# Substitutions in a minibinder against the bS18 alanine N-acetyltransferase

The surface covered by this binder was mostly β-strand, with exposed hydrophobic side chains bordered by an acidic turn on one side and an arginine-bearing stretch on the other. It belonged to a gammaproteobacterial [ribosomal protein bS18]-alanine N-acetyltransferase, and the 73-residue minibinder lay across it with two helices. All structures and binding outcomes here were computed, and none was measured at the bench.

Target sequence: MISFRTMTPADLPAVLAIEQHSHPSPWPLRGLEESLAAHRSVVMLDAQMTVLGFAFVQKILDEAHLLDIAIEPTRRGKGYGRQLMQHLLSEAMPADIAHWFLEVRASNSAAIALYSSLGFNEMGLRRNYYRDAQGSEDAVLMAYTV

Starting binder: SKLTKEEIKEAARKNWKLLLKFRALLRARKRKNVKKMIEEGYAPKEVEDRREWYEEWLFYTKEELAEVKKLIE

The predicted pose of the binder on its target:
């Protein structure tokens, strides 16, 4: 059975491991610590209470901004990303949220398709938002209206 | 930085009317929410970070808008 709860500092070693293996430019531990202290957070747990995914969300007034989300790489392809997103959209944030926003790499067709299937719309393009050693990549802004 | 012609064509194919609607929404939200954040006592850095976020996502030049308009007419 999958469950969800608010992240705690004890979760950070598992979250860091997932982050390091999920993103081309992963946040360092300090960034995760700062986000935990400053923003809302969720961990997704399997039946053994092992962290298999996480998210950080910033609430500013009636807006929710998805700052980071990841599923443990060996657990992907099983619909867990969709379940985590559905939990965030329906249960994890206060009822007064009017809009959700996220940024995603323009090349990440799978994530864009997932977000579109959940009702997010592409709003715009931010040039060279993502920067790697080999170059940069544009981000797509996507939005969901509650 | 200026969008390429191909990026402009892609925007025109991908829900341009929706993008214009959300751009107008974001402009209105920038004006209202930055003011409200100040009134509610958000830290100055948080206010400036949010202002910059809106500005980054409102960017299409008048030239780019004119080019997309031609493509959808």

In the starting model, binder helix 1 ran from the target's N121 and M123, past F101, to L61, D62 and E63. Helix 2 reached from the target's I60 and H65 to R126. Each round put two substitutions into the parent sequence, meaning the best design up to that point.

## Round 1: L18M/R50Q

Carrying L18M/R50Q, the binder was predicted to bind far worse than the parent sequence. Its L18, on helix 1, had rested against the target's N121. R50, on helix 2, had hydrogen-bonded to target Q58 and H65 and leaned on I60 and H65. Methionine is more flexible than leucine, while glutamine is shorter than arginine and uncharged. The variant could not be placed reliably on the target, so there were no new contacts to explain the loss, and the pair was dropped.

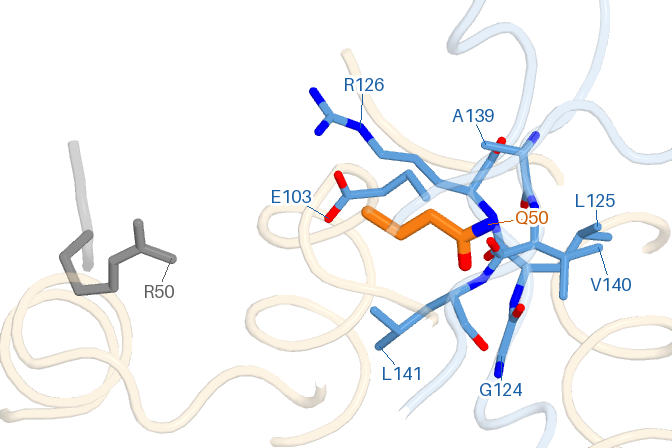
R50Q overlaid on the parent pose with target E103, R126 and L141 among the residues drawn, the old side chain in gray, the new one in orange and the target's residues in blue. These views use one predicted model apiece and draw its polar contacts as dashes; the description keeps to bonds found in a majority of the models.

## Round 2: L25Y/Y54N

With L25Y/Y54N, predicted binding was severely impaired relative to the parent sequence. Binder L25 had only grazed the target's H99, whereas Y54 had lain against target E63 and hydrogen-bonded to it. Asparagine may have been too short to reach that carboxylate, or the larger ring at 25 may have crowded helix 1. No dependable pose emerged to distinguish these ideas, and neither substitution was kept.

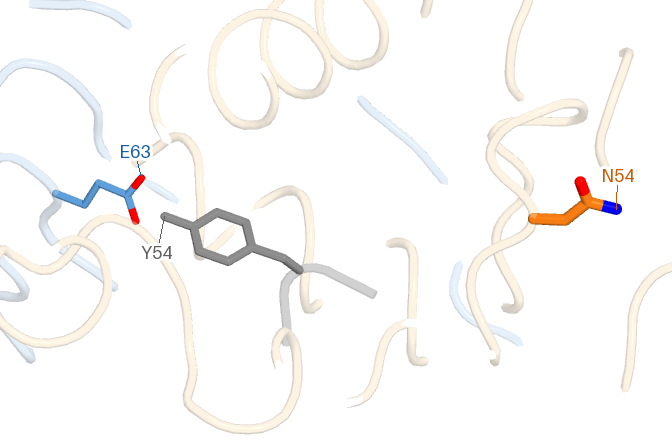
Y54N overlaid on the parent pose, with target E63.

## Round 3: L26H/R29K

Against the parent sequence, the L26H/R29K variant lost on predicted affinity. On helix 1, L26 had touched the target's F101, and R29 had formed salt bridges with target D62 and E63 while lying against H99. Lysine preserved the charge, but histidine put a polar ring where a hydrocarbon had met phenylalanine. That mismatch was a plausible cause, though the variant's placement was too uncertain to confirm it. The parent stayed.

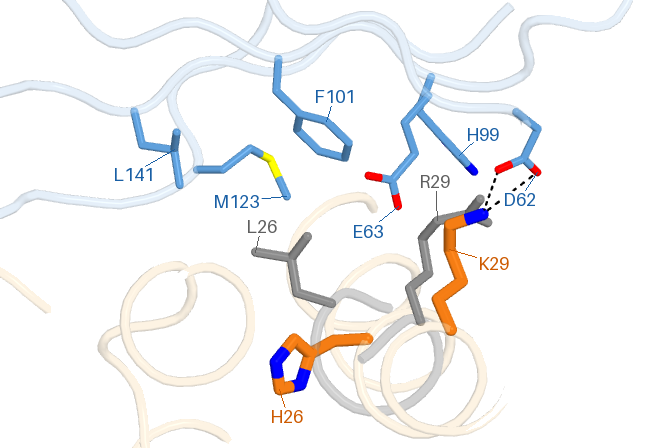
L26H/R29K with target D62, E63, H99 and F101.

## Round 4: R23L/Y54H

R23L/Y54H was evaluated for its effect on binding, and the computed call was strongly unfavorable. Binder R23, on helix 1, had made only glancing contact with the target's M123. Histidine at 54 remained aromatic but lacked the reach of the tyrosine hydroxyl that had bonded to target E63. The variant found no convincing pose and was discarded. Both Y54 replacements had now fared badly, suggesting that the tyrosine mattered, although neither was tested alone.

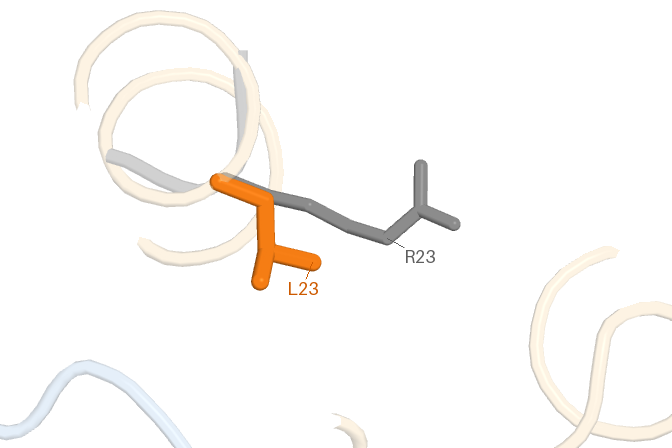
R23L overlaid on the parent pose, with no target residue close enough to draw.

## Round 5: K14A/F59Y

The bottom line on K14A/F59Y was much poorer predicted binding. Neither binder K14, on helix 1, nor F59, on helix 2, had been in consistent contact with the target, and the variant had no trustworthy pose. The contacts did not explain this one. Removing a charge or adding a hydroxyl might have disturbed the binder's own structure, but that was only a guess. The pair was not retained.

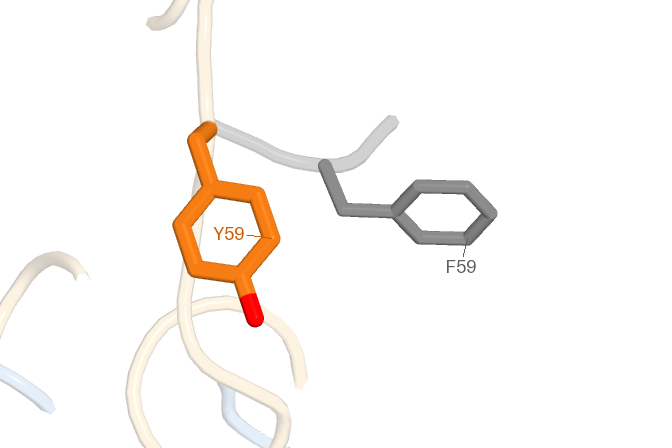
F59Y overlaid on the parent pose, with no target residue within drawing range.

## Round 6: K36T/R50L

K36T/R50L came out as strongly affinity-reducing in the prediction, and the parent was kept. Binder K36 had rested on the target's L61, a contact that short, β-branched threonine might not reach. Leucine at 50 could offer hydrocarbon to target I60, but its side chain could not hydrogen-bond to any of the polar residues nearby. Either change could have contributed, and the model left the variant's position unresolved.

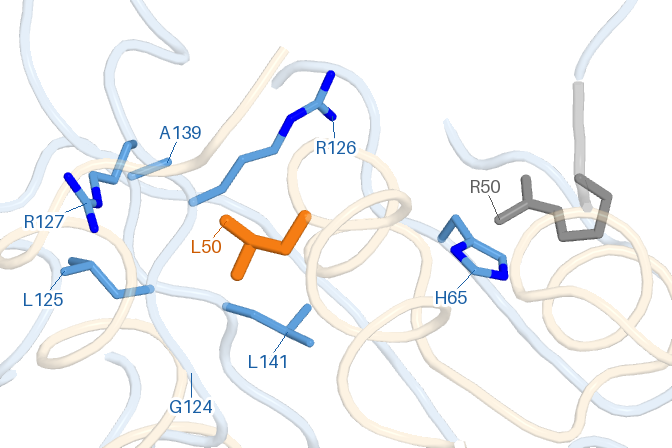
R50L overlaid on the parent pose, with target H65, R126 and L141 among the residues drawn.

## Round 7: T4N/Y60F

Carrying T4N/Y60F, the binder was expected to bind worse than the parent sequence. Its T4 sat in the N-terminal loop with no lasting target contact, and Y60, on helix 2, only brushed the target's G124 and L125. Phenylalanine removed just a hydroxyl, which had no identified partner on the target. With the new pose uncertain as well, the contacts offered little explanation. Both substitutions were set aside.

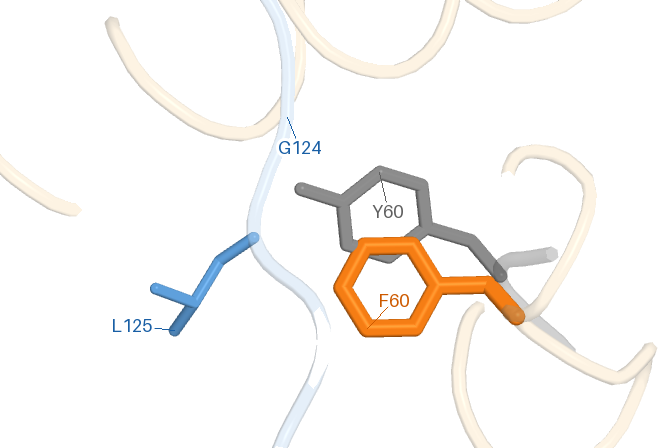
Y60F with target G124 and L125.

## Round 8: A24G/W53M

With A24G/W53M, modelled binding was heavily impaired relative to the parent sequence. Binder W53, on helix 2, had covered the target's H65, F101 and L141 and hydrogen-bonded to E103. Methionine could supply neither the broad ring nor the indole NH. A24 had no regular target contact, but glycine tends to destabilize helices, so both changes were plausible liabilities. The variant did not dock convincingly and went no further.

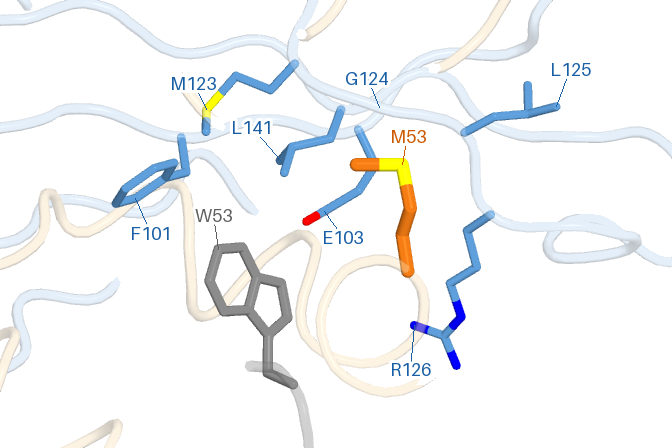
W53M overlaid on the parent pose, with target F101, E103, M123 and L141.

## Round 9: S1W/L26I

Against the parent sequence, S1W/L26I lost on computed affinity. Binder S1 had made no persistent contact with the target. Isoleucine at 26 remained hydrophobic, but its β-branch suits helices less well and might have changed the fit beside target F101. The pose was unreliable, so a disturbance from the bulky terminal tryptophan could not be excluded. The parent was unchanged.

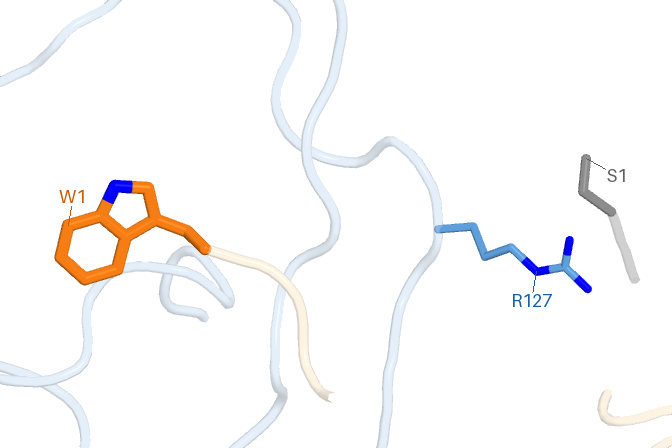
S1W overlaid on the parent pose, with target R127.

## Round 10: V47T/E56D

For V47T/E56D, the predicted effect on binding was very unfavorable. Both positions lay on binder helix 2, where V47 had no sustained target contact and E56 had lain along the target's R126 in a salt bridge. Aspartate kept the charge with one methylene less reach, and both new residues are fairly poor helix formers. Either effect might have mattered, but no credible pose was available to check. The pair was dropped.

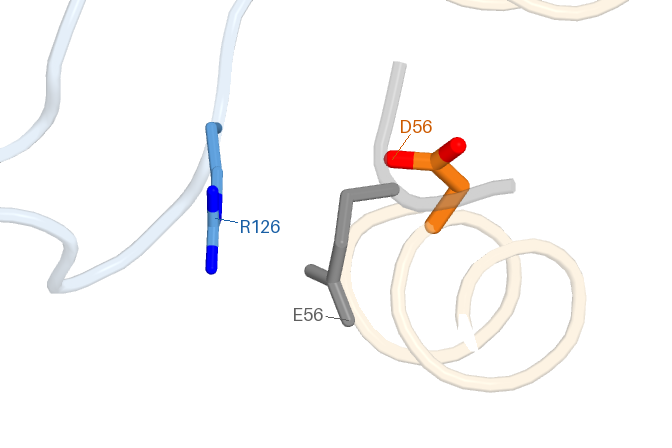
E56D overlaid on the parent pose, with target R126.

## Round 11: R29K/W57V

R29K/W57V came down to poorer predicted binding and was not carried forward. Binder W57, on helix 2, had spread across the target's E103, G124, L125, R126, A139 and L141. Valine could cover little of that area, while lysine at 29 still offered a positive charge to target D62 and E63. Losing the indole therefore seemed the likelier cause, though the substitutions were not separated and the variant's pose remained in doubt.

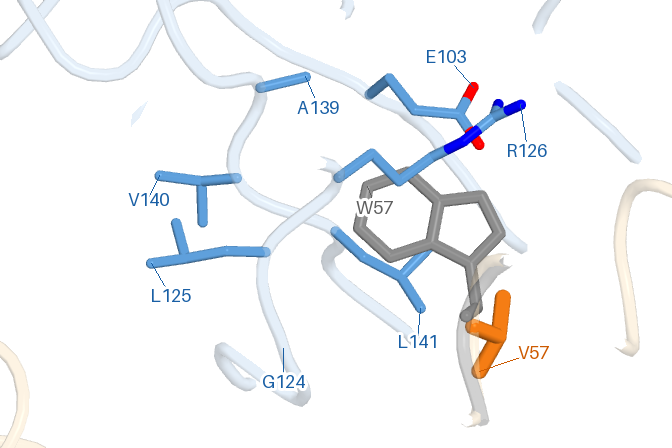
W57V with target E103, G124, L125, R126 and L141.

## Round 12: K2E/E7M

K2E/E7M was classed as roughly affinity-neutral in the prediction. Binder position 2, in the N-terminal loop, and position 7, early in helix 1, had no stable target contacts before or after. That probably explained why a charge reversal and a new hydrophobic side chain were tolerated. With no clear gain, the starting design remained the parent sequence.

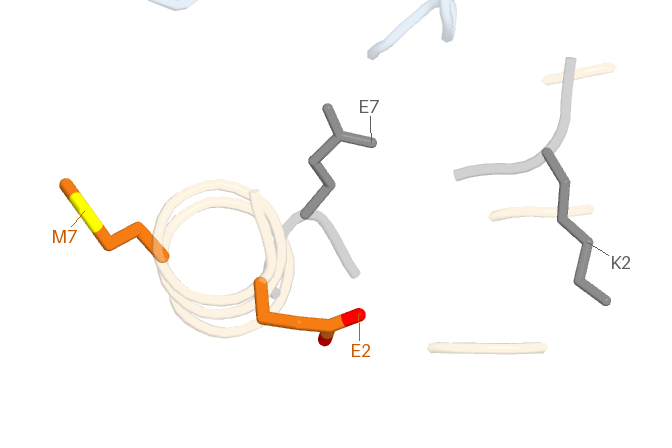
K2E/E7M with the old binder overlaid on the new pose and no target residue near enough to draw.

## Round 13: L18M/E64T

Carrying L18M/E64T, the binder was predicted to bind far better, and this variant became the parent sequence. Its M18 kept the contact with target N121 and also reached M123, as a longer, flexible hydrophobic side chain might. On helix 2, E64 had only skimmed target R127, whereas the smaller T64 settled against G124, where the lack of a side chain allows close approach.

The pose shifted too. Binder R50 gained a salt bridge with target E63 and lost its hydrogen bond to Q58, and W57 picked up target F101 and M142. Binder L26 left target F101, and Y42 left I60. The gain could have come from this overall reseating, and neither substitution could be credited alone. L18M had also been in the round 1 variant, so its partner evidently mattered.

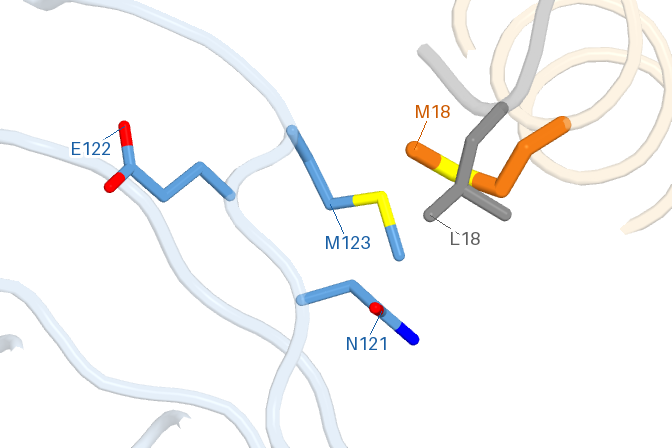
L18M with target N121, E122 and M123.

## Round 14: L19F/N33H

With L19F/N33H, computed binding was impaired relative to the new parent sequence. On helix 1, F19 touched the target's M123 just as leucine had. N33 had rested on target L61 and hydrogen-bonded to E63. Histidine touched I60, L61 and E63, but hydrogen-bonded to the I60 backbone instead. Elsewhere, binder Y42 regained target I60, while R50 lost its salt bridge with E63. Weaker polar pairing with E63 may have outweighed the added packing, and the pair was dropped.

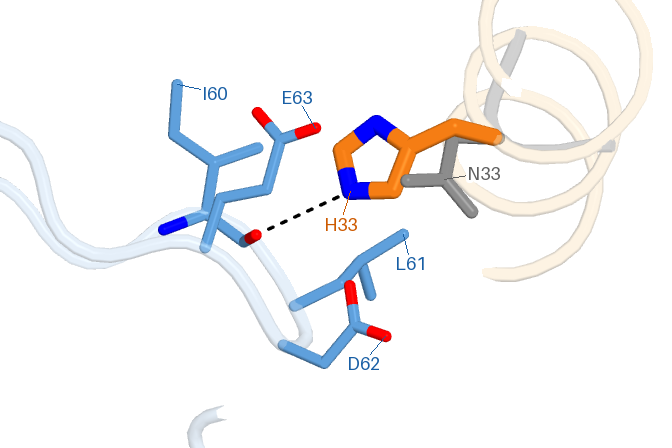
N33H with target I60, L61, D62 and E63.

## Round 15: M37E/Y42E

Against the parent sequence, M37E/Y42E lost heavily on predicted affinity. Binder M37, on helix 1, had covered the target's I60 and L61, and Y42, in the loop between the helices, had also rested on L61. Glutamates put negative charge against this hydrophobic patch, close to the acidic D62 and E63. Lost packing and repulsion were both reasonable suspects, although no reliable pose was obtained. The parent stayed.

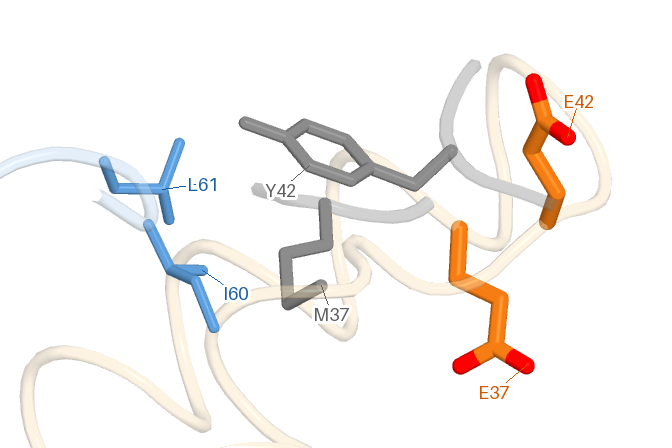
M37E/Y42E overlaid on the parent pose, with target I60 and L61.

## Round 16: R29K/R50Q

R29K/R50Q received a favorable call for predicted binding, and both substitutions were kept. Binder K29 preserved the salt bridges with target D62 and E63 and the packing against H99, losing arginine's hydrogen bond to H99. Q50 stayed against target I60, gave up H65, and replaced the salt bridge to E63 with a hydrogen bond. Meanwhile, binder Y42 recovered its hydrogen bond to the target's L61 backbone, Y54 nestled against E63 again, and W57 hydrogen-bonded to E103.

Slimmer side chains may have let these neighbors settle. Both substitutions had appeared in losing variants, including L18M/R50Q, so any benefit probably depended on context, perhaps on the shifted pose from round 13.

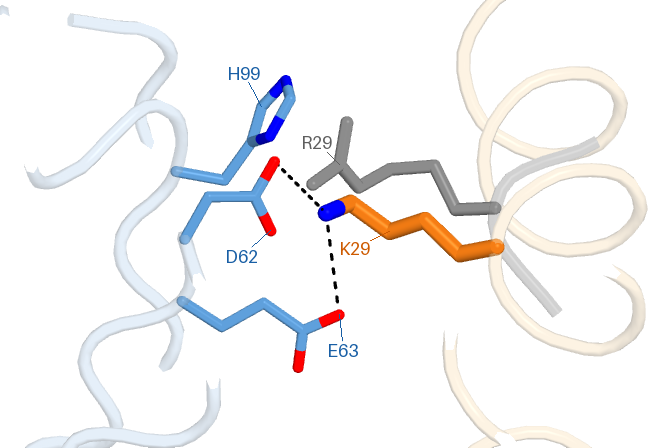
R29K with target D62, E63 and H99.

## The resulting design

The best design overall carried L18M/R29K/R50Q/E64T. It was predicted to bind far better than the starting design, with a confidently modelled interface.

Final binder: SKLTKEEIKEAARKNWKMLLKFRALLRAKKRKNVKKMIEEGYAPKEVEDQREWYEEWLFYTKETLAEVKKLIE

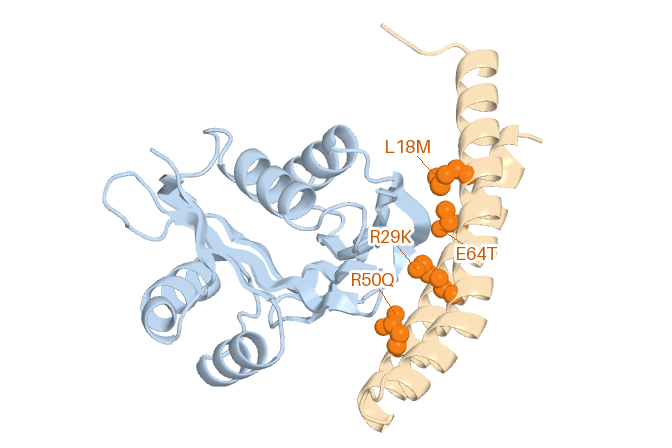
The whole final complex, with the target in pale blue, the binder in pale orange and the side chains that differ from the start as orange spheres.

## What this target wants from a binder

The predictions favored broad aromatic cover over the target's strands, with binder W53 on H65 and F101, W57 on F101, L141 and M142, and F22 on F101, M123 and A143. Hydrophobic binder residues M18 and L19 suited target M123, and a compact T64 fitted against G124. At the other end, binder M37, Y42 and the stem of K36 covered the target's I60/L61 patch.

Around the target's acidic turn, the models favored a positive charge at binder position 29, with N33, Q50 and Y54 hydrogen-bonding to E63. The target's R126 and R127 paired with binder E56 and E67, and binder Y60 lay against target L125, R126 and L141.

The predictions disfavored variants that shrank either interface tryptophan, replaced Y54 or L26, shortened E56, removed the polar group at 50, or put acids beside the target's I60 and L61. Every one of these changes came with a second substitution, so each was a caution rather than an isolated effect, and a substitution from a losing pair could still belong in a better design.